Substitutions in a minibinder against a bacterial polymerase nucleotidyl transferase domain-containing protein

Target sequence (possibly one domain of the protein): MSAVPTLESEAIAKLCRAHGVSRLVIFGSAVRGDWDPATSDLDFLVEFHPSTPSLFGAYFNLKDGLEQLLGSPVDLVMARAMENPYFADSVAENSRVMYAA

Starting minibinder, 93 residues: MPGLSEEEKKYLKEVLRGFLEELERAPENLKKSIKTLEAEVRKIAANSDGMSNTLQEYILVAYTASVQAVKAAIKGDIRALELQIEALKKEIQ

Predicted structure:
């Protein structure tokens, strides 16, 4: 049995719609299968709609909302931050789309 | 820095210099650097009335890239941290 929390797709979608998210992708240890509930964050990439009115608010409210929903620390990463060549291949190999609008 | 006024560029460089200082001092505080970076961005956000979304995006991109670099360094892979330090130095000159 995986130790990764069950990811409720409708509850995640509701949070994403509330905060102007265009795309949310889970990556890292939760996808690889080596996630440790004692030490691991849940890692997400996020893209927001260009029209999102307060990007700081959207970002932190989504991060905090996901932490409350999932019961684990969440590392919420702007997708453009991972365009760095060092990270790009790793994310592509170990990711799953959770929400797309 | 497309889409930013000269005043916004100056402010962004000041913010990025703060991130750089934390990254460079991190050997004793490596595990705490993520919390420090988050506290700084939440403080910036709390004082961000009137800040353009373009500037907010630059700050959030740099912040989340810096968190990822520190997490990689904690796992014993300092290459990502070195790259982010150099990227920040380029942005502030």

The site on the target includes a hydrophobic stretch (L55, F56, Y59, F60, V77 and M78), an acidic cluster (D41, D43 and D75) and an aromatic pair (Y86 and F87). The binder lays helix 3 across it, flanked by helices 2 and 4. All structures and outcomes here come from computation, not from laboratory measurement. Each mutant is built on, and compared with, the best design so far, called the incumbent. Substitutions are always in the binder.

1. E57→D improves predicted binding. In helix 3, the glutamate lies against target L55 and forms a salt bridge with target R80. The shorter aspartate keeps only the bridge, while binder N53 picks up L55 and binder A72 meets target Y86. A less flexible acid may hold the same charge pair at lower cost. This mutant becomes the incumbent.

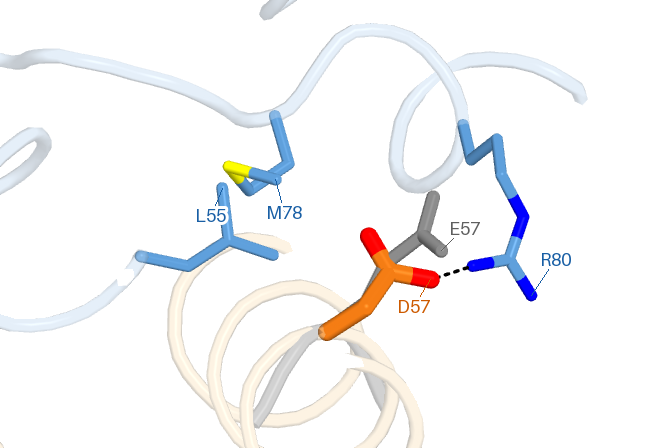
E57→D near target L55, M78 and R80, with the old side chain gray, the new one orange and target residues blue. In every panel, a dashed line is a polar contact in that particular model; the discussion ignores those that don't recur across predictions.

2. With L60→H and Y63→V, computed binding goes down sharply. In the incumbent's helix 3, L60 nestles among target L55, F56, Y59 and M78, and binder Y63 rests on target Y59. The mutant cannot be placed reliably and is discarded. Either a polar ring in a hydrophobic patch or the loss of an aromatic contact could be responsible.

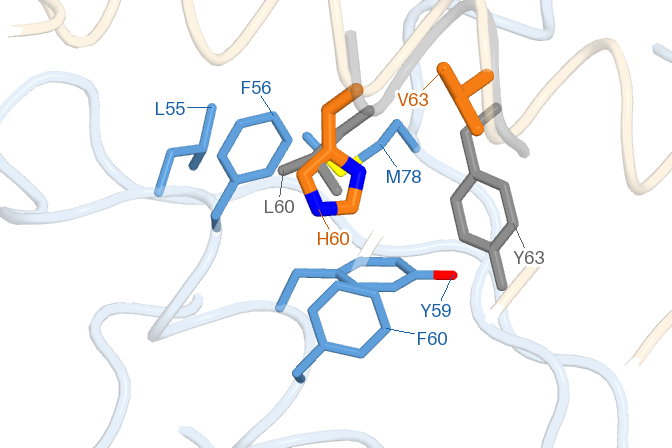
L60→H and Y63→V with target L55, F56, Y59, F60 and M78.

3. R79→K leaves predicted binding essentially unchanged. Both long, basic side chains reach from helix 4 to target Y86, which suggests they do similar work. Binder E38 gains a salt bridge with target K63, and binder A72 loses Y86. The incumbent stays.

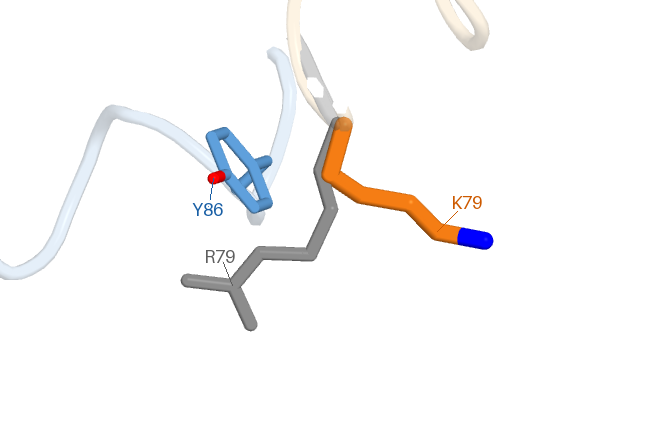
R79→K beside target Y86.

4. Q68→N is expected to reduce affinity. From helix 3, glutamine hydrogen-bonds to target D75 and lies against target V77, M82 and F87. Asparagine only grazes the first three, so it is probably a methylene too short. Binder K71 also loses its bridge to target D43, and binder A72 and D77 lose their contacts with target Y86. Glutamine is retained.

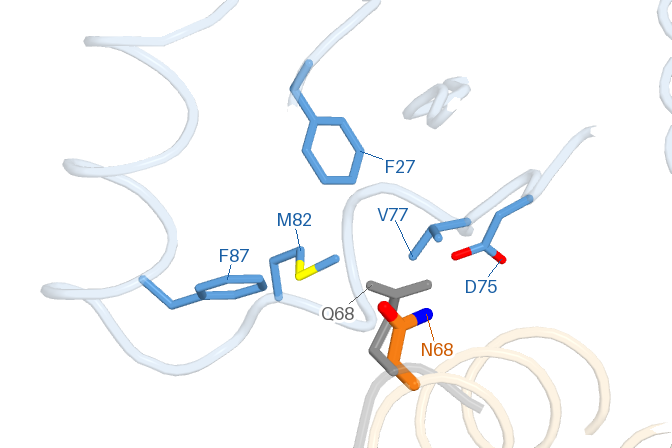
Q68→N among target F27, D75, V77, M82 and F87.

5. L60→R greatly reduces predicted binding. The leucine's fit among target L55, F56, Y59 and M78 gives way to a complex with no dependable arrangement. Burying a charge among these side chains is the likely penalty, and here position 60 is the only one changed. The mutant is dropped.

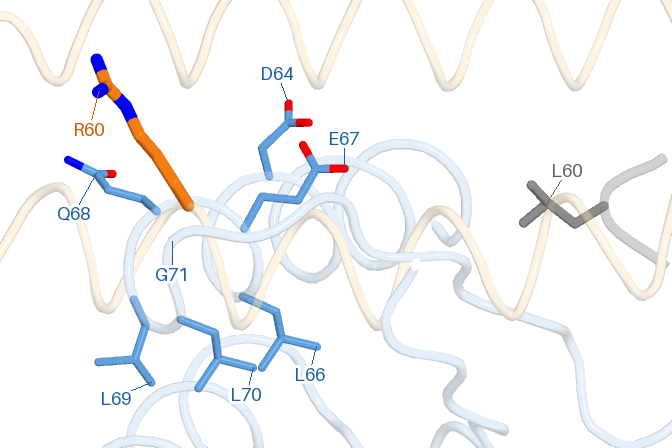
L60→R laid onto the earlier design's pose, with target D64 and L66 through G71.

6. After A72→R, predicted binding is about the same. This helix 3 alanine touches only target Y86, whereas arginine adds target F87 and a hydrogen bond to target S90. Among shifts elsewhere, binder A65 loses target A81. The cost of ordering a flexible side chain may offset the new contacts, and the substitution is not kept.

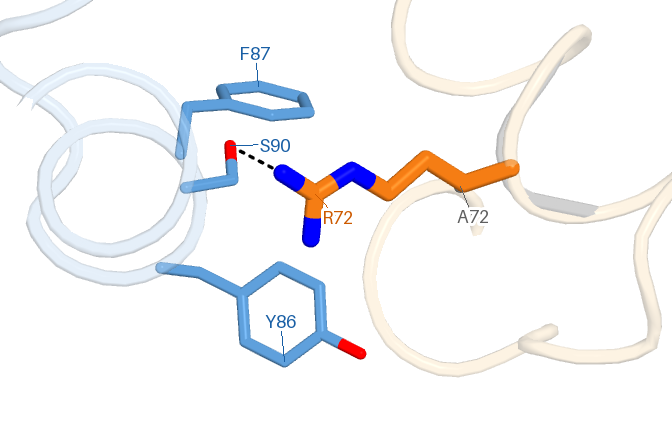
A72→R with target Y86, F87 and S90.

7. L83→I makes no appreciable difference to computed binding. Either isomer only brushes target N84 and Y86 from helix 4, so moving the branch point probably matters little at this edge. Leucine stays.

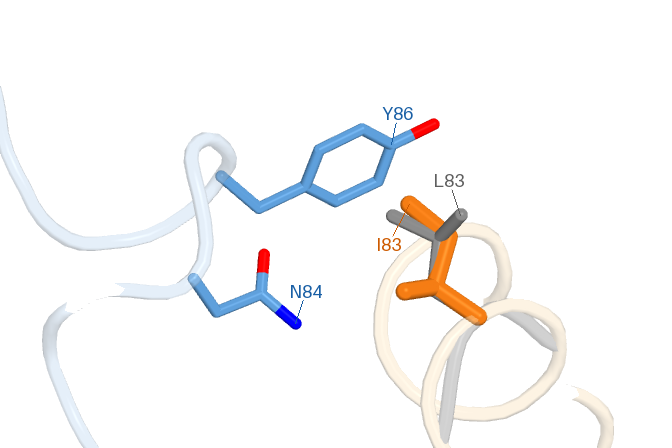
L83→I near target N84 and Y86.

8. With Q68→R, predicted binding is effectively unchanged. Arginine replaces the hydrogen bond to target D75 with salt bridges to target D43 and D75, and exchanges target F87 for F27. Binder K71 loses its own bridge to D43, so the gain may amount to a handover between two basic residues. The incumbent stands.

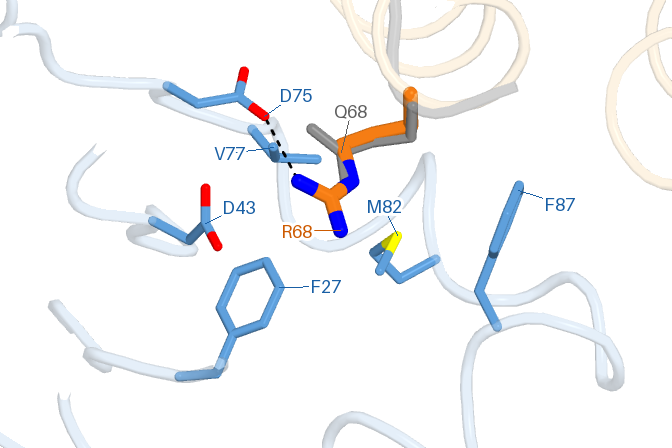
Q68→R among target F27, D43, D75, V77, M82 and F87.

9. E38→Q and L60→F together reduce predicted binding. Binder E38, in helix 2, has only glancing contact with target F60 and K63, while binder L60 sits in the hydrophobic patch. The mutant's placement is too uncertain to assign contacts. A rigid phenyl ring may fit poorly in the leucine's space, though the lost charge could also matter. Neither substitution is kept.

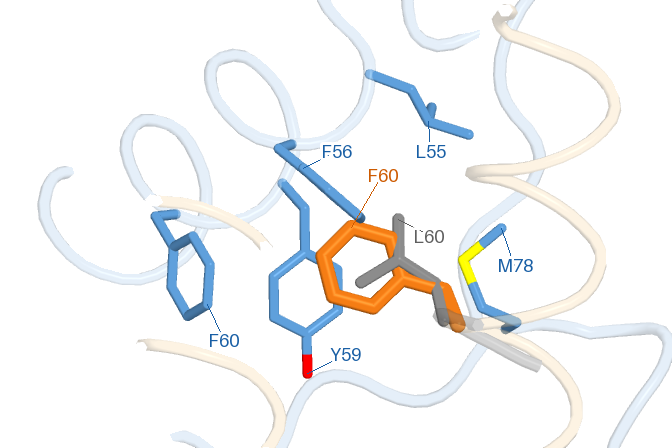
L60→F with target L55, F56, Y59, F60 and M78.

10. Pairing R42→N with A65→V lowers computed binding. In helix 2, arginine lies on target F60 and bridges to target D64, despite the nearby positive charge of target K63. Asparagine scarcely reaches F60 and loses the bridge. In helix 3, valine keeps alanine's contact with target A81, but binder V61 loses that partner. Lost reach and added crowding are both plausible causes, and the pair is set aside.

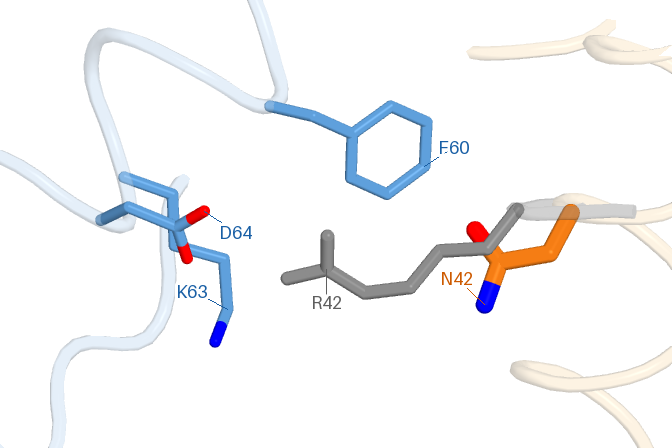
R42→N near target F60, K63 and D64.

11. T64→F is expected to reduce affinity. This helix 3 threonine fits against target Y59 and V77 and hydrogen-bonds to the backbone of target M78. Phenylalanine keeps V77 and reaches target F87, but gives up Y59 and the hydrogen bond. Extra hydrophobic bulk apparently cannot replace a small polar anchor, and threonine remains.

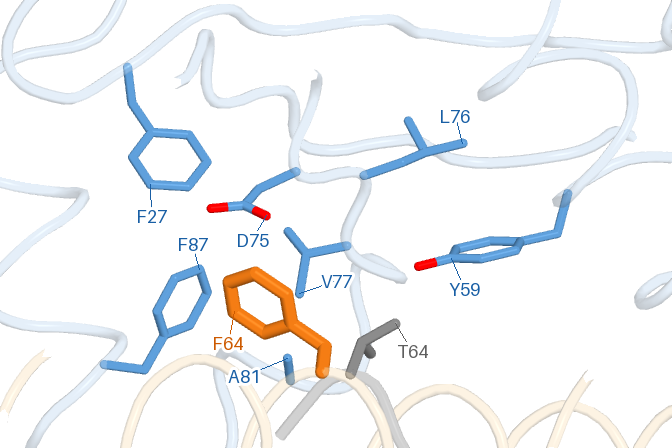
T64→F with nearby target residues including Y59, V77 and F87.

12. With E40→M and Q56→M, computed binding goes up. Position 40, in helix 2, has no persistent target contact before or after. In helix 3, Q56 touches target F56 and hydrogen-bonds to the backbone of target L55 and F56; methionine trades those bonds for packing against both residues. A better hydrophobic match is plausible, but an indirect effect of position 40 cannot be excluded. Both substitutions enter the incumbent.

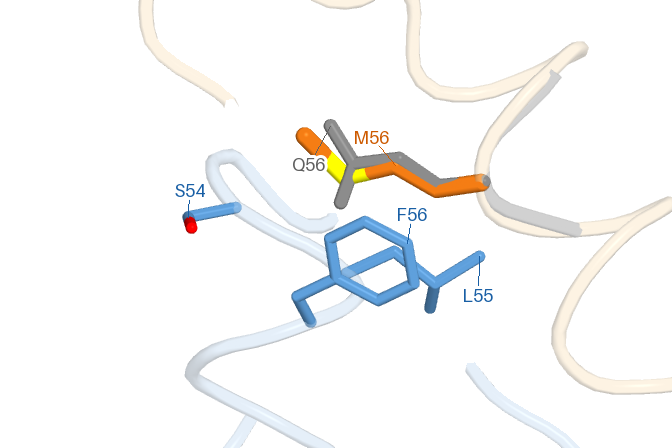
Q56→M beside target S54, L55 and F56.

13. The combination of L60→T and V61→A reduces predicted binding. Threonine keeps target Y59 and M78 but loses L55 and F56, and the adjacent alanine keeps target M78 and R80 but loses A81. The smaller side chains probably underfill the interface, and new peripheral contacts, such as binder Y58 on target R80, do not make up the difference. Neither is carried forward.

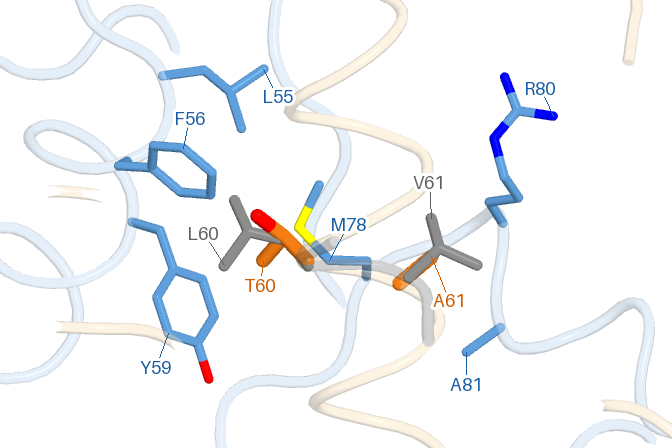
L60→T and V61→A with target L55, F56, Y59, M78, R80 and A81.

14. S52→T with Q68→R is expected to enhance affinity. Neither serine nor threonine at loop position 52 engages the target consistently. Arginine again bridges to target D43 and D75, taking D43 from binder K71, and this time lies against target F27, V77 and F87. Since Q68→R alone is neutral in mutant 8, the gain may depend on the loop substitution or on the methionines now present. This mutant is the new incumbent.

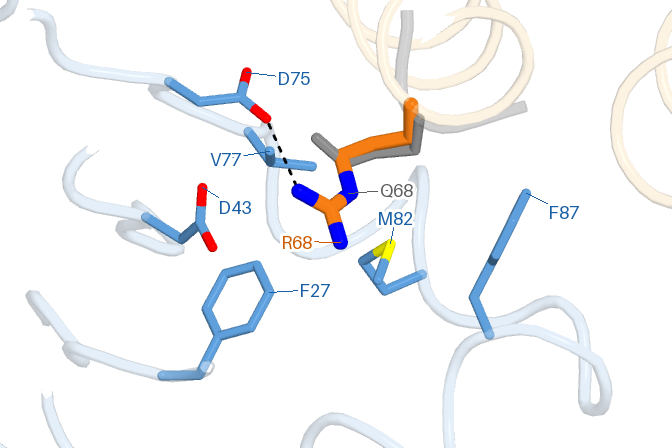
Q68→R with target F27, D43, D75, V77, M82 and F87.

15. V41→Y brings computed binding down. The helix 2 valine contacts target F60, whereas tyrosine contacts target F56. Its binder neighbor R42 loses both F60 and the bridge to target D64, suggesting that the large ring displaces this part of the helix. Valine is retained.

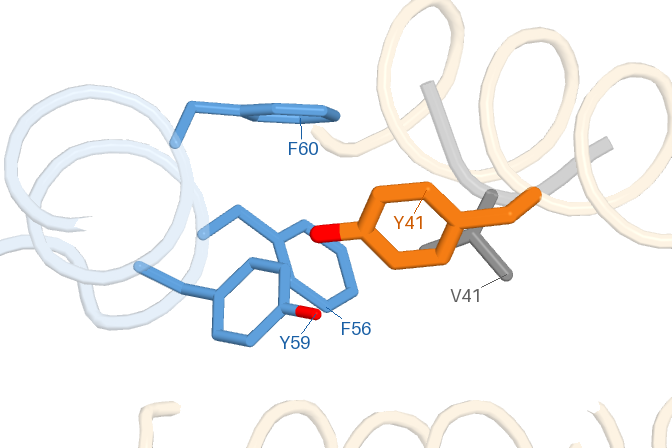
V41→Y near target F56, Y59 and F60.

16. R79→K, made on the present incumbent, improves predicted binding. Arginine and lysine both merely skim target Y86, so the contacts explain neither the gain nor the difference from mutant 3. Lysine is carried forward.

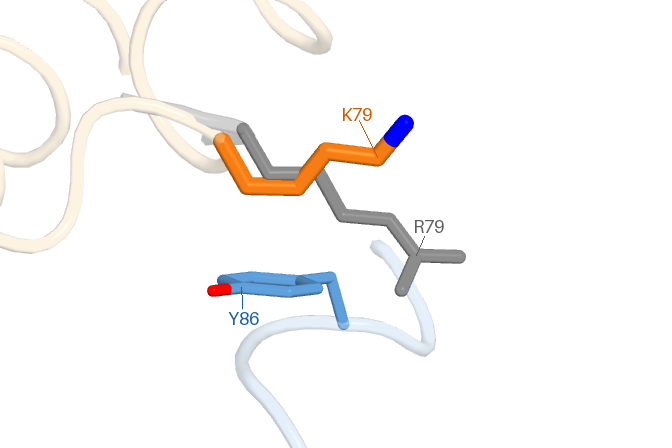
R79→K next to target Y86.

17. With K71→N and D77→V, predicted binding is strongly reduced. The helix 3 lysine bridges to target D41 and D75, while asparagine hardly reaches D75. In the following loop, valine cannot make the aspartate's hydrogen bond to target Y86. Binder A80 and L83 also lose their packing on the aromatic pair. Two polar anchors go at once, so their shares are unknown. The incumbent is kept.

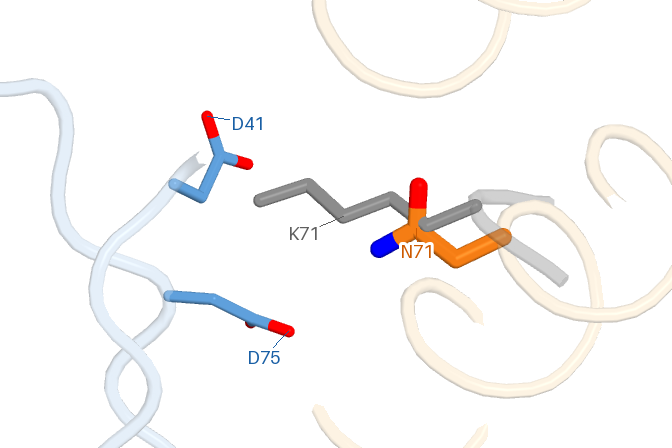
K71→N with target D41 and D75.

18. N53→E with Y63→I is expected to reduce affinity substantially. Near the start of helix 3, asparagine hydrogen-bonds to the backbone of target T52 and L55; glutamate bonds to that of target S54 and L55 instead. Isoleucine loses the tyrosine's contact with target Y59, and binder T64 loses its bond to target M78. Either substitution might shift the seating of the helix, and neither is adopted.

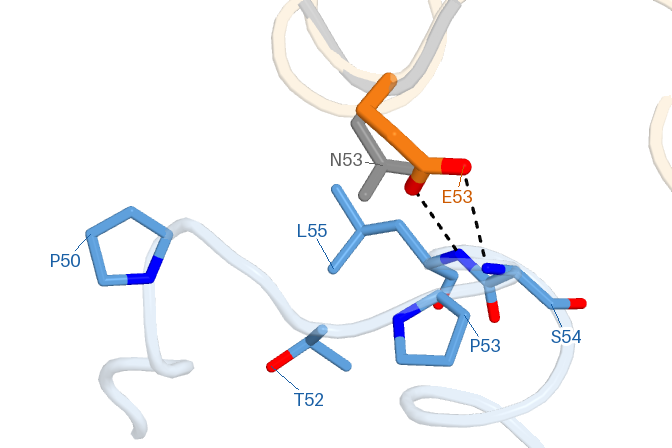
N53→E near target P50, T52, P53, S54 and L55.

The best design overall is mutant 16, which carries E40→M, S52→T, Q56→M, E57→D, Q68→R and R79→K. Its predicted binding is greatly improved over the start, and its interface is modelled with confidence.

Final sequence: MPGLSEEEKKYLKEVLRGFLEELERAPENLKKSIKTLEAMVRKIAANSDGMTNTLMDYILVAYTASVRAVKAAIKGDIKALELQIEALKKEIQ

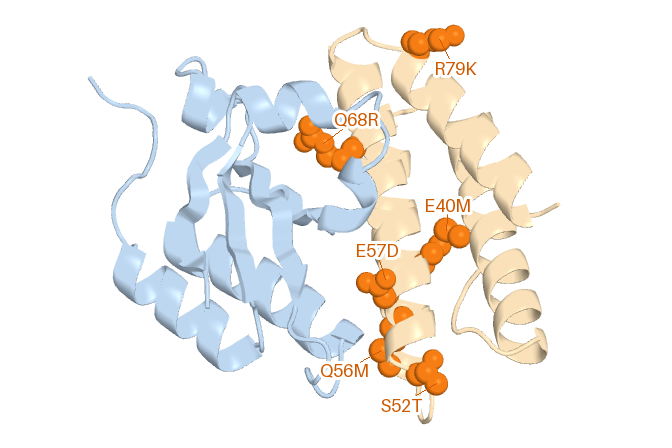
The final complex, with the target pale blue, the binder pale orange and side chains that differ from the start as orange spheres.

The predictions favor a binder whose helix 3 closely fits the target's hydrophobic stretch: leucine at 60, supported by methionine at 56, valine at 61 and tyrosine at 63, although the evidence for those three comes from paired substitutions. Threonine at 64 adds a hydrogen bond to the target backbone. Around this core, they favor a short acid at 57 for target R80, and a long polar or basic side chain at 68, with lysine at 71, for the acidic cluster. On the flanks, the preferred binder has compact V41, R42 reaching target D64, D77 bonding to target Y86, and, for unclear reasons, K79. The predictions argue against charge at 60, large rings at 41 or 64, and a shorter amide at 68. The paired mutants also caution against resizing binder L60 or removing the outer polar anchors.